A phenylalanine on one of the target's helices lies against several side chains of the starting binder, in a site built from aromatic rings, methionines and a few arginines. The target is an SCP2 domain-containing protein from the Asgard group.

Target sequence: MVKIEARFRNFVAKFGGISKKLLDNLGEKAPDFVRMSLKANLQLDDKKYTLILSPEESNFMDGHDPFTEFKVISDEQFWHDVFDGKYTFFGGYTRNLVEIPNFRPNRYKVFFISGMLAMLQSMKVTF

The starting design, a three-helix minibinder of 64 residues: ELSFVELFLIRQYEVYKEDKEADPELAREFMEFVIKISGLGYSIEEVKELVKKNKKEYDKIFKN

Structure prediction before any mutation:
């Protein structure tokens, strides 16, 4: 049984690869967001983490960042299901499987995480 | 043979059809976003045609 922390660390490690692959395949057509970064406070059951995605410096850390308002609340099984490809992250939100208190102002961060995970899965990447 | 980007769009279009039932405007926003990250410059209707054209191949790939 793979622990959820290990799956997130694997996702973070693979994220740099998707940014590079998009840049290599699309060149000037690559969307500007491949150079974007985001930070999300994740709460999985009682456990708190910070997810950082950027082209050069991605990380998955214990604890929340008090200056980051984008927060994602779920049980741990939700993220196992996302990593297994049962749901997209965005699809989990539309099905009320995850709570995102400030969704509307952060919706493009949700789209970004969901889209990047789905792109990696289309490349046969597993987590 | 479908590229990984085409597979991505096909898979996301099937998810989009389900997401529309909950929130049609939000589902459209997400589908437009995923088309943008694909870099192929398709419309949602062009993705729909891609799905129709490749239905049998898509079903074979994702039935595992």
């Amino acid at each position: 049984m793979v622990k959820i922390e290990a799956r997130f660390r694997n996702f973070v490690a693979k994220f740099g690869g998707i940014s590079k692959k998009l840049l290599d395949n699309l060149g000037e057509k690559a969307p500007d967001f491949v150079r974007m970064s985001l930070k999300a406070n994740l709460q999985l059951d009682d456990k708190k983490y910070t997810l950082i995605l950027s082209p050069e410096e991605s990380n998955f850390m214990d604890g929340h960042d008090p200056f980051t308002e984008f927060k994602v609340i779920s049980d741990e099984q939700f993220w196992h299901d996302v990593f297994d490809g049962k749901y997209t992250f965005f699809g989990g939100y539309t099905r009320n499987l995850v709570e995102i208190p400030n969704f509307r102002p952060n919706r493009y961060k949700v789209f970004f995480i969901s889209g990047m995970l789905a792109m990696l899965q289309s490349m046969k990447v597993t987590f | 043979e479908l590229s990984f980007v085409e597979l991505f769009l096909i898979r996301q279009y099937e998810v989009y059809k389900e997401d529309k039932e909950a929130d049609p405007e939000l589902a459209r926003e997400f589908m437009e976003f995923v088309i943008k990250i694909s870099g192929l410059g398709y419309s949602i209707e062009e993705v729909k045609e891609l799905v129709k054209k490749n239905k049998k191949e898509y079903d074979k790939i994702f039935k595992n």

That phenylalanine is target F111, which meets L26, E29, F30 and F33 from the binder's second helix. The binder's first helix runs from target M119 and M123 toward F90 and R95. Each round makes substitutions in the current lead, the best design so far. All structures and binding effects described here are computed, and none has been measured.

## Round 1: I37S

What happens when I37S puts a serine into the binder's second helix?

Prediction: Predicted affinity is lower. The isoleucine rests against target F33, G115, M116 and M119. Serine keeps F33 and makes a backbone hydrogen bond with target D32, but leaves the others, so lost nonpolar contact is the likely cost. The starting design remains the current lead.

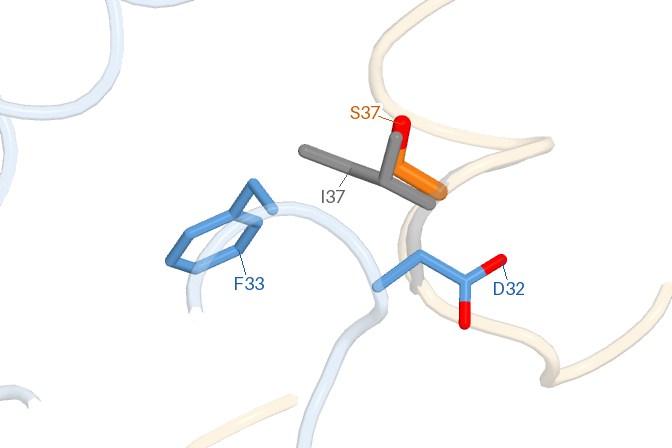
I37S near target D32 and F33, with the old binder laid onto the new pose, the old side chain gray, the new one orange and target residues blue. The close-ups each come from a single predicted structure, whose polar contacts are dashed; only those that persist from model to model count as bonds in the text.

## Round 2: F8H, D19E, E29M

How do F8H and D19E in helix 1 fare together with E29M in helix 2?

Prediction: The trio gives far lower predicted affinity. Beforehand, binder F8 touches target A118 and M119, D19 pairs with target R95, and E29 pairs with target R104 and R107. The variant cannot be placed reliably on the target, so its contacts cannot tell us which substitution is responsible. None is kept.

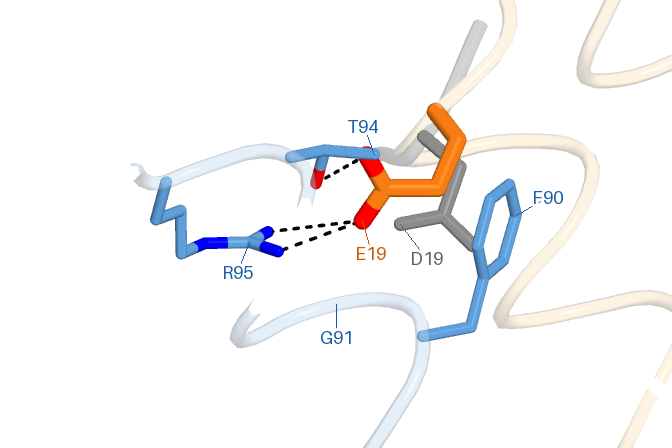
D19E with target F90, G91, T94 and R95.

## Round 3: I37R

What does a long, positively charged side chain do in I37R?

Prediction: Predicted affinity is much lower. Arginine forms a salt bridge with target D32 and touches F33 and M36, but gives up G115, M116 and M119. The binder shifts, and its E18 loses the bridge to target R95. A new charge pair apparently cannot replace the isoleucine's nonpolar fit.

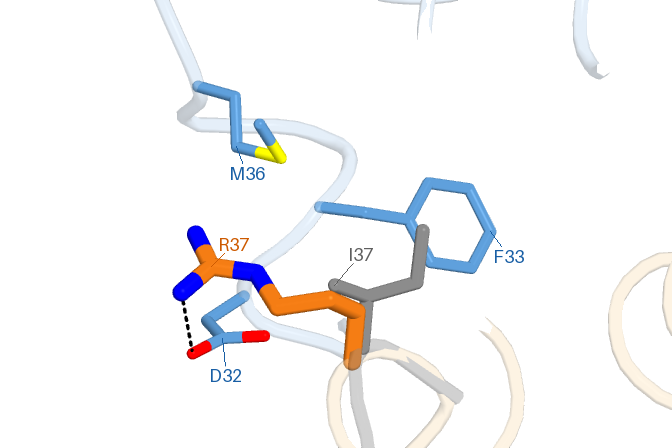
I37R beside target D32, F33 and M36, with the old binder overlaid on the new pose.

## Round 4: D19E

What does D19E do on its own?

Prediction: Predicted affinity is higher, and this becomes the current lead. Glutamate retains the aspartate's contact with target F90 and salt bridge with R95, while adding packing and a hydrogen bond to T94. Its extra methylene plausibly supplies the reach, though the whole binder also shifts, bringing its V5 against target P31. A useful substitution can evidently hide in a losing group such as round 2.

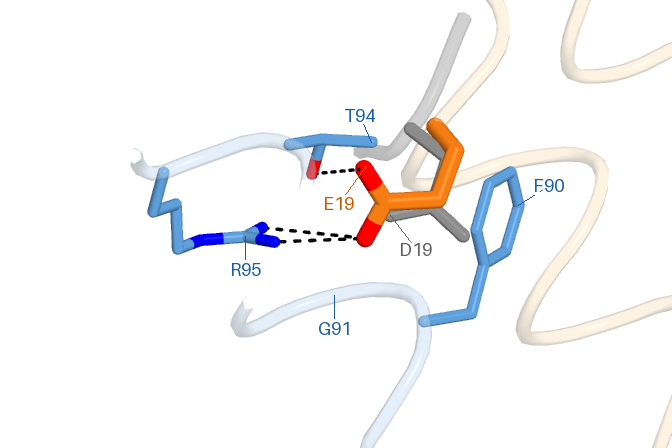
D19E among target F90, G91, T94 and R95.

## Round 5: V15W, F30M, F33Y

Suppose the binder takes V15W in helix 1, plus F30M and F33Y in helix 2: what follows?

Prediction: A far lower predicted affinity results. Where valine only grazes target T88 and F90, tryptophan lies against K86, Y87 and T88. Methionine preserves position 30's contacts with target F90 and F111. Binder Y33 holds target F111 and F112 but loses M36 and Y108. That loss may matter, although the three effects cannot be separated.

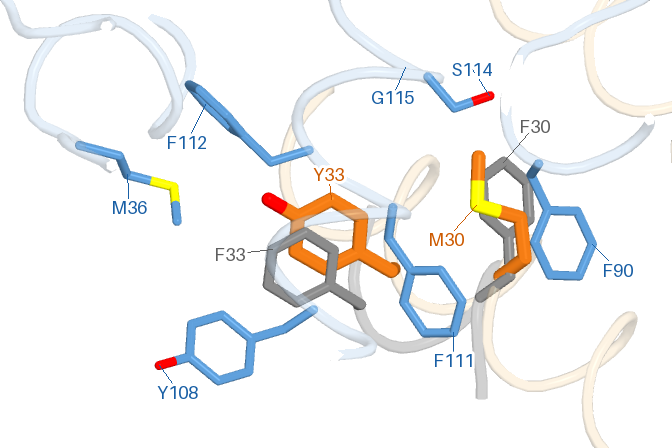
Binder F33Y and F30M with target M36, F90, Y108, F111 and F112.

## Round 6: A22Q, F30Y, V34Q

Where do A22Q in helix 1 and F30Y and V34Q in helix 2 take the design?

Prediction: They give higher predicted affinity, and all three join D19E in the current lead. Neither A22 nor V34 has a lasting partner, whereas Q22 reaches target T94 and R95, and Q34 hydrogen-bonds to the backbone of target F111. Y30 keeps the phenylalanine's contacts with target F90 and F111. The longer, polar glutamines offer a plausible explanation, but the credit belongs to the group.

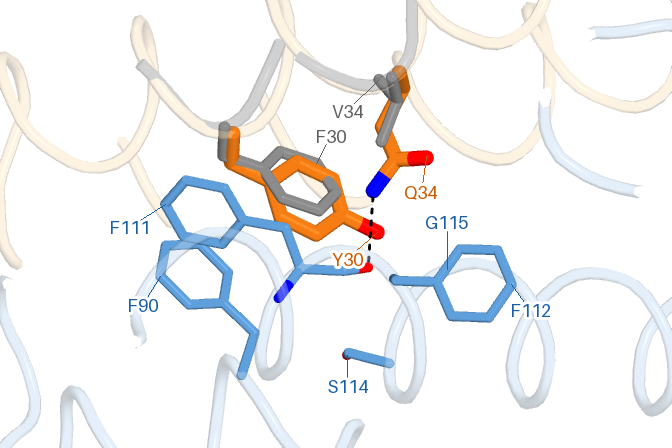
F30Y and V34Q near target F90, F111, F112, S114 and G115.

## Round 7: E6Q

What comes of removing a charge from helix 1 with E6Q?

Prediction: Predicted affinity is about the same. Neither side chain engages the target steadily, which probably explains the indifference. The current lead keeps E6.

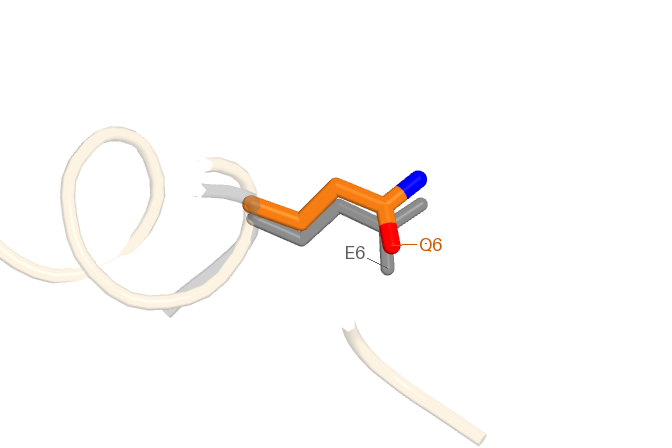
E6Q, with no target residue close enough to draw.

## Round 8: R28K, E46D, K63N

How about R28K in helix 2 with E46D and K63N in helix 3?

Prediction: There is no appreciable change in predicted affinity. These positions lack stable target contacts both before and after, and the substitutions are not carried forward.

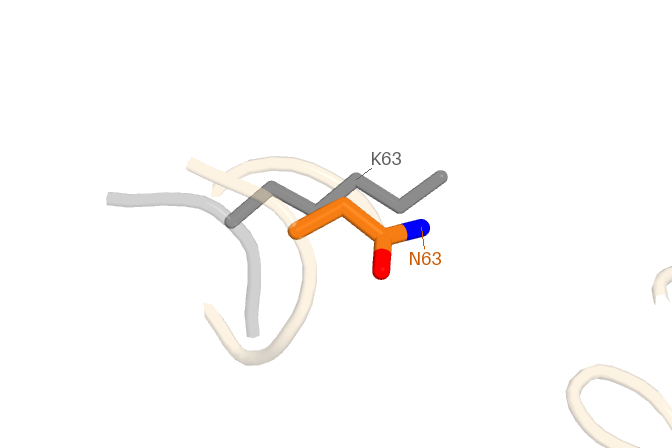
K63N, with no target residue within drawing range.

## Round 9: F8M, L26G, I37W

What is the combined effect of F8M in helix 1 and L26G and I37W in helix 2?

Prediction: Predicted affinity ends up far lower. Position 8 still touches target M119. Leucine 26, however, nestles among target F90, Y93, F103 and F111, and glycine leaves those rings almost untouched; it also tends to destabilize helices. W37 leans on target D32 in place of F33 and M36. Either of these last two changes could be costly, but neither is isolated.

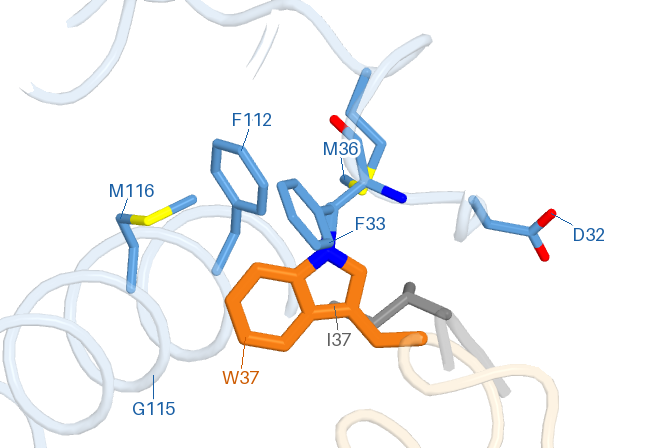
I37W with target D32, F33, M36, F112, G115 and M116.

## Round 10: F62M

What happens when F62M trades a ring in helix 3 for a flexible chain?

Prediction: Predicted affinity holds roughly level. Methionine keeps contact with target S122 but loses M123 and the backbone hydrogen bond to K124, suggesting that those contacts contribute little. F62 stays.

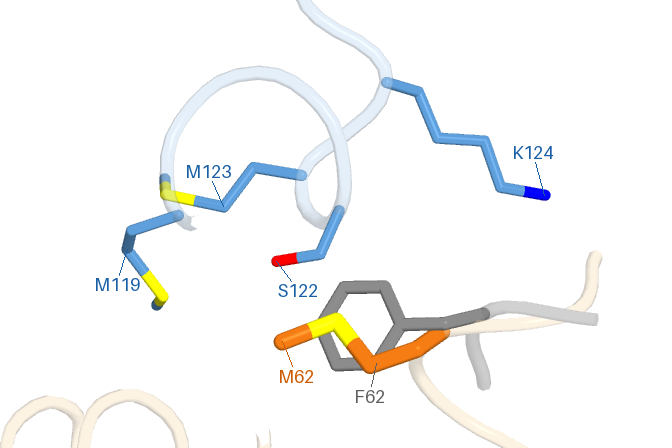
F62M beside target M119, S122, M123 and K124.

## Round 11: K63N

And what of K63N alone, near the end of helix 3?

Prediction: The design is essentially unchanged in predicted affinity. Lysine has no regular partner and asparagine merely brushes target K124, so little seems to be at stake. The current lead stands.

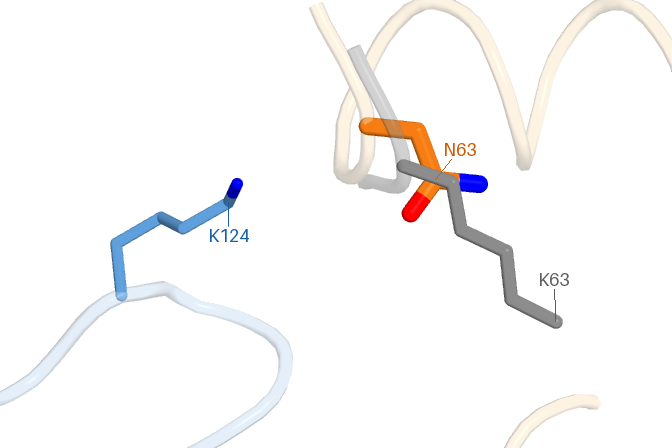
K63N next to target K124.

## Round 12: E19L, L26M, I37L

How does the binder respond to E19L in helix 1 with L26M and I37L in helix 2?

Prediction: Predicted affinity stays about where it is, and the set is not adopted. L19 lies against target F90 and T94 without the glutamate's hydrogen bond or salt bridge. M26 keeps target F103 and F111, exchanging F90 and Y93 for R107. In a shifted pose, L37 keeps target F33, leaves D32 and M36, and reaches G115, M116 and M119. New nonpolar contacts may offset the lost polar ones.

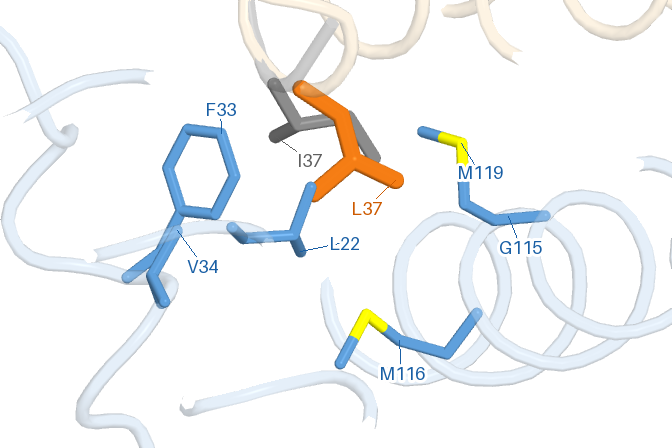
I37L with target L22, F33, G115, M116 and M119, the old binder superimposed on the new pose.

## Round 13: F4Y, R11S, E29K

What should we expect from F4Y and R11S in helix 1 with E29K in helix 2?

Prediction: This combination has lower predicted affinity. Y4 retains target I18, L22 and M123 but loses F33 and M119. S11 gives up the arginine's hydrogen bond to the backbone of target A118 and most of its packing. K29 puts a positive charge near target R107, where glutamate makes a salt bridge. Any of these could contribute.

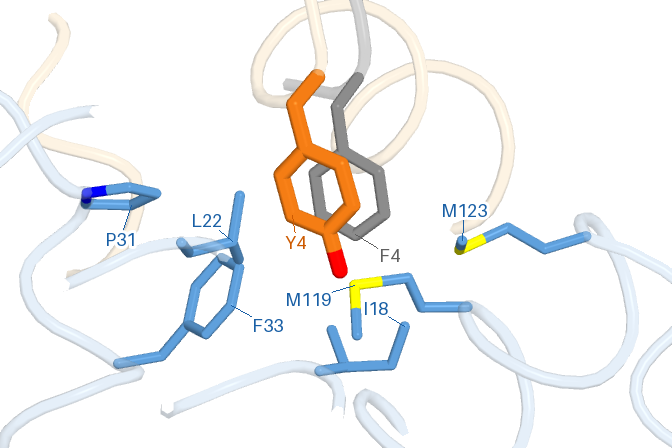
F4Y among target I18, L22, P31, F33, M119 and M123.

## Round 14: L7N, A27V, Y58F

What if each helix takes one substitution, with L7N, A27V and Y58F?

Prediction: Predicted affinity comes out lower. Positions 7 and 58 lose faint contacts with target M119 and S122, respectively, while valine presses on target F90, which alanine hardly reaches. Elsewhere, binder E18 loses its bridge to target R95. Extra bulk at 27 may disturb the fit, though this round cannot single it out.

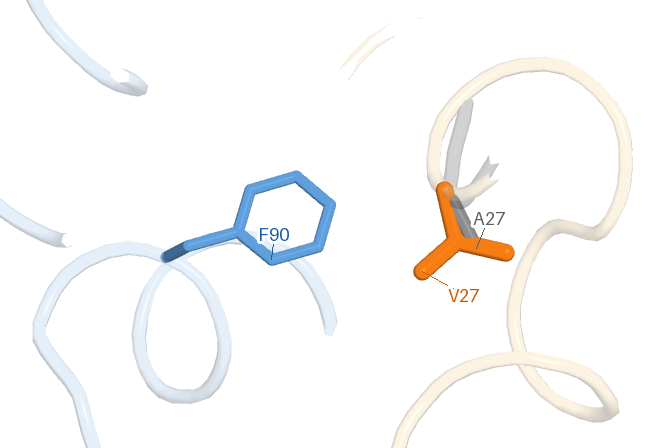
A27V beside target F90.

## Round 15: L26I

What does moving a side-chain branch in helix 2 do, as in L26I?

Prediction: It leaves predicted affinity much the same. Isoleucine loses target Y93 but still meets F90, F103 and F111, apparently enough nonpolar cover for this aromatic patch. The current lead retains leucine.

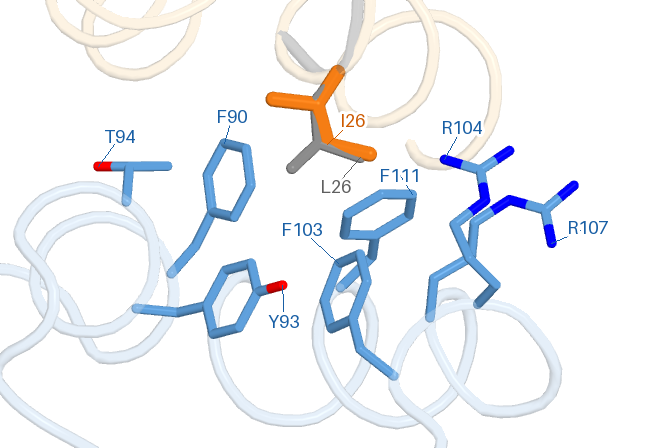
L26I with target F90, Y93, F103 and F111 among the residues drawn.

## Round 16: L7I

How does the same exchange play out in helix 1, as L7I?

Prediction: No real difference in predicted affinity appears. A glancing contact with target M119 gives way to equally light ones with S122 and M123, as suits a peripheral position. L7 is retained.

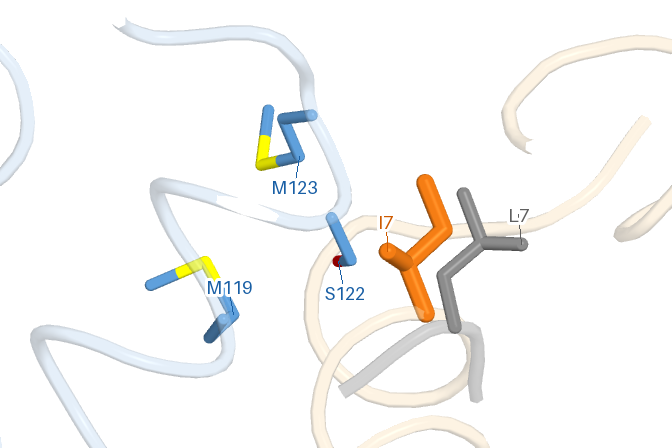
L7I near target M119, S122 and M123.

## Round 17: A27Q

What does a glutamine in helix 2 bring with A27Q?

Prediction: Predicted affinity is far lower. Alanine scarcely touches target F90, while glutamine sits against it. Distant contacts change too: binder F4 leaves target L22 and F33, and binder R11 loses its hydrogen bond to target A118. Similar losses are tolerated in round 12, so they are an incomplete explanation. Together with round 14, the result suggests that position 27 has little room for a larger side chain.

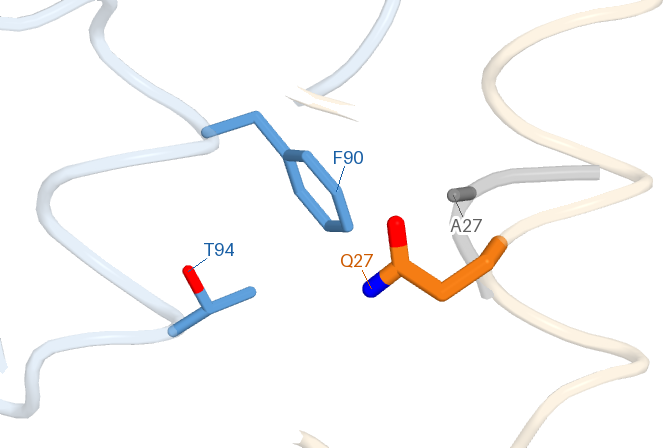
A27Q with target F90 and T94.

## Round 18: Y58N

What follows when Y58N removes a ring from helix 3?

Prediction: The variant is on a par with the current lead in predicted affinity and is not kept. A marginal contact with target S122 disappears, as does binder R11's hydrogen bond to target A118. Neither appears essential.

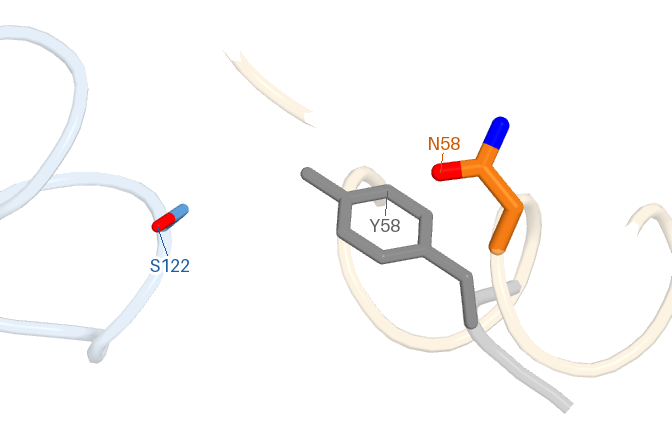
Y58N near target S122.

## Round 19: F4G, Q12L, Q34H

How do F4G and Q12L in helix 1 fare alongside Q34H in helix 2?

Prediction: They leave predicted affinity much lower. Glycine abandons the phenylalanine's contacts with target I18, L22, F33, M119 and M123. L12 cannot make the glutamine's hydrogen bond to the backbone of target G115. H34 preserves the bond to target F111 and adds packing there and on G115. The vacated hydrophobic patch is a likely cause, with the lost hydrogen bond a possible contributor.

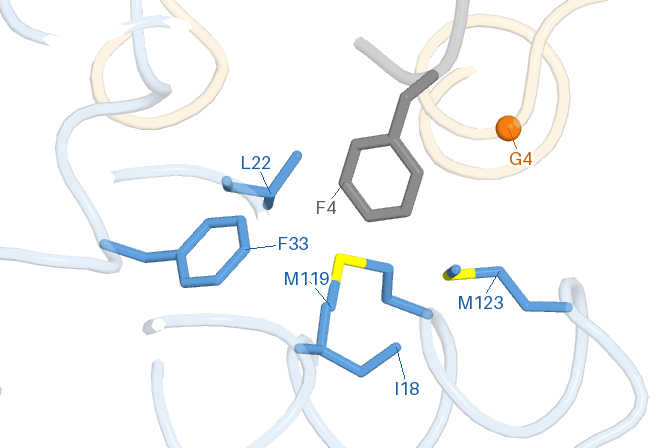
F4G with target I18, L22, F33, M119 and M123.

## What the target wants

The best design overall is the lead from round 6, carrying D19E, A22Q, F30Y and V34Q. Its predicted affinity is far higher than that of the start, and its interface is modelled with confidence.

Final sequence: ELSFVELFLIRQYEVYKEEKEQDPELAREYMEFQIKISGLGYSIEEVKELVKKNKKEYDKIFKN

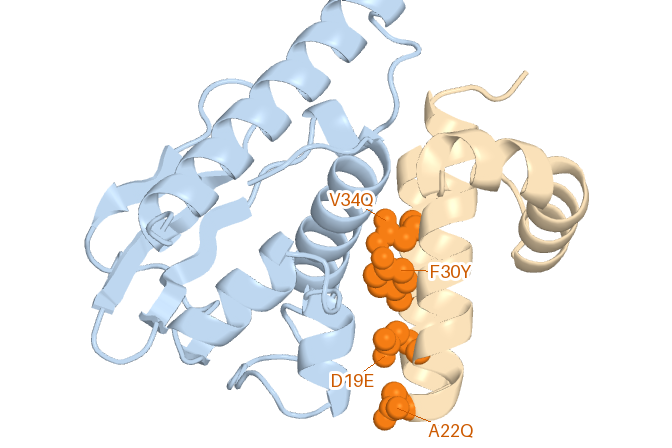
The final complex, with the target pale blue, the binder pale orange and side chains that differ from the start as orange spheres.

The predictions favor nonpolar side chains over the target's hydrophobic patches. Binder F4 covers the area around target I18, L22 and M119, while binder L26, Y30 and F33 gather around target F111. Position 26 accepts leucine or isoleucine, and methionine in combination. Position 37 suits a medium aliphatic residue, either isoleucine or, in combination, leucine.

Around this core, they favor polar side chains with reach. Glutamate beats aspartate at binder position 19, facing target T94 and R95, although leucine is tolerated alongside other changes. Binder Q22 and Q34 help as a group with Y30. The best design also pairs its E29 with target R107 and bonds its Q12 to the backbone of target G115. Binder positions 6, 28, 46, 58, 62 and 63 appear more forgiving.

The clearest things to avoid are serine or arginine at binder position 37 and glutamine at 27, where alanine is the safest choice. On evidence from grouped substitutions only, the predictions also disfavor glycine at 4 or 26 and a positive charge at 29, opposite the target's arginines.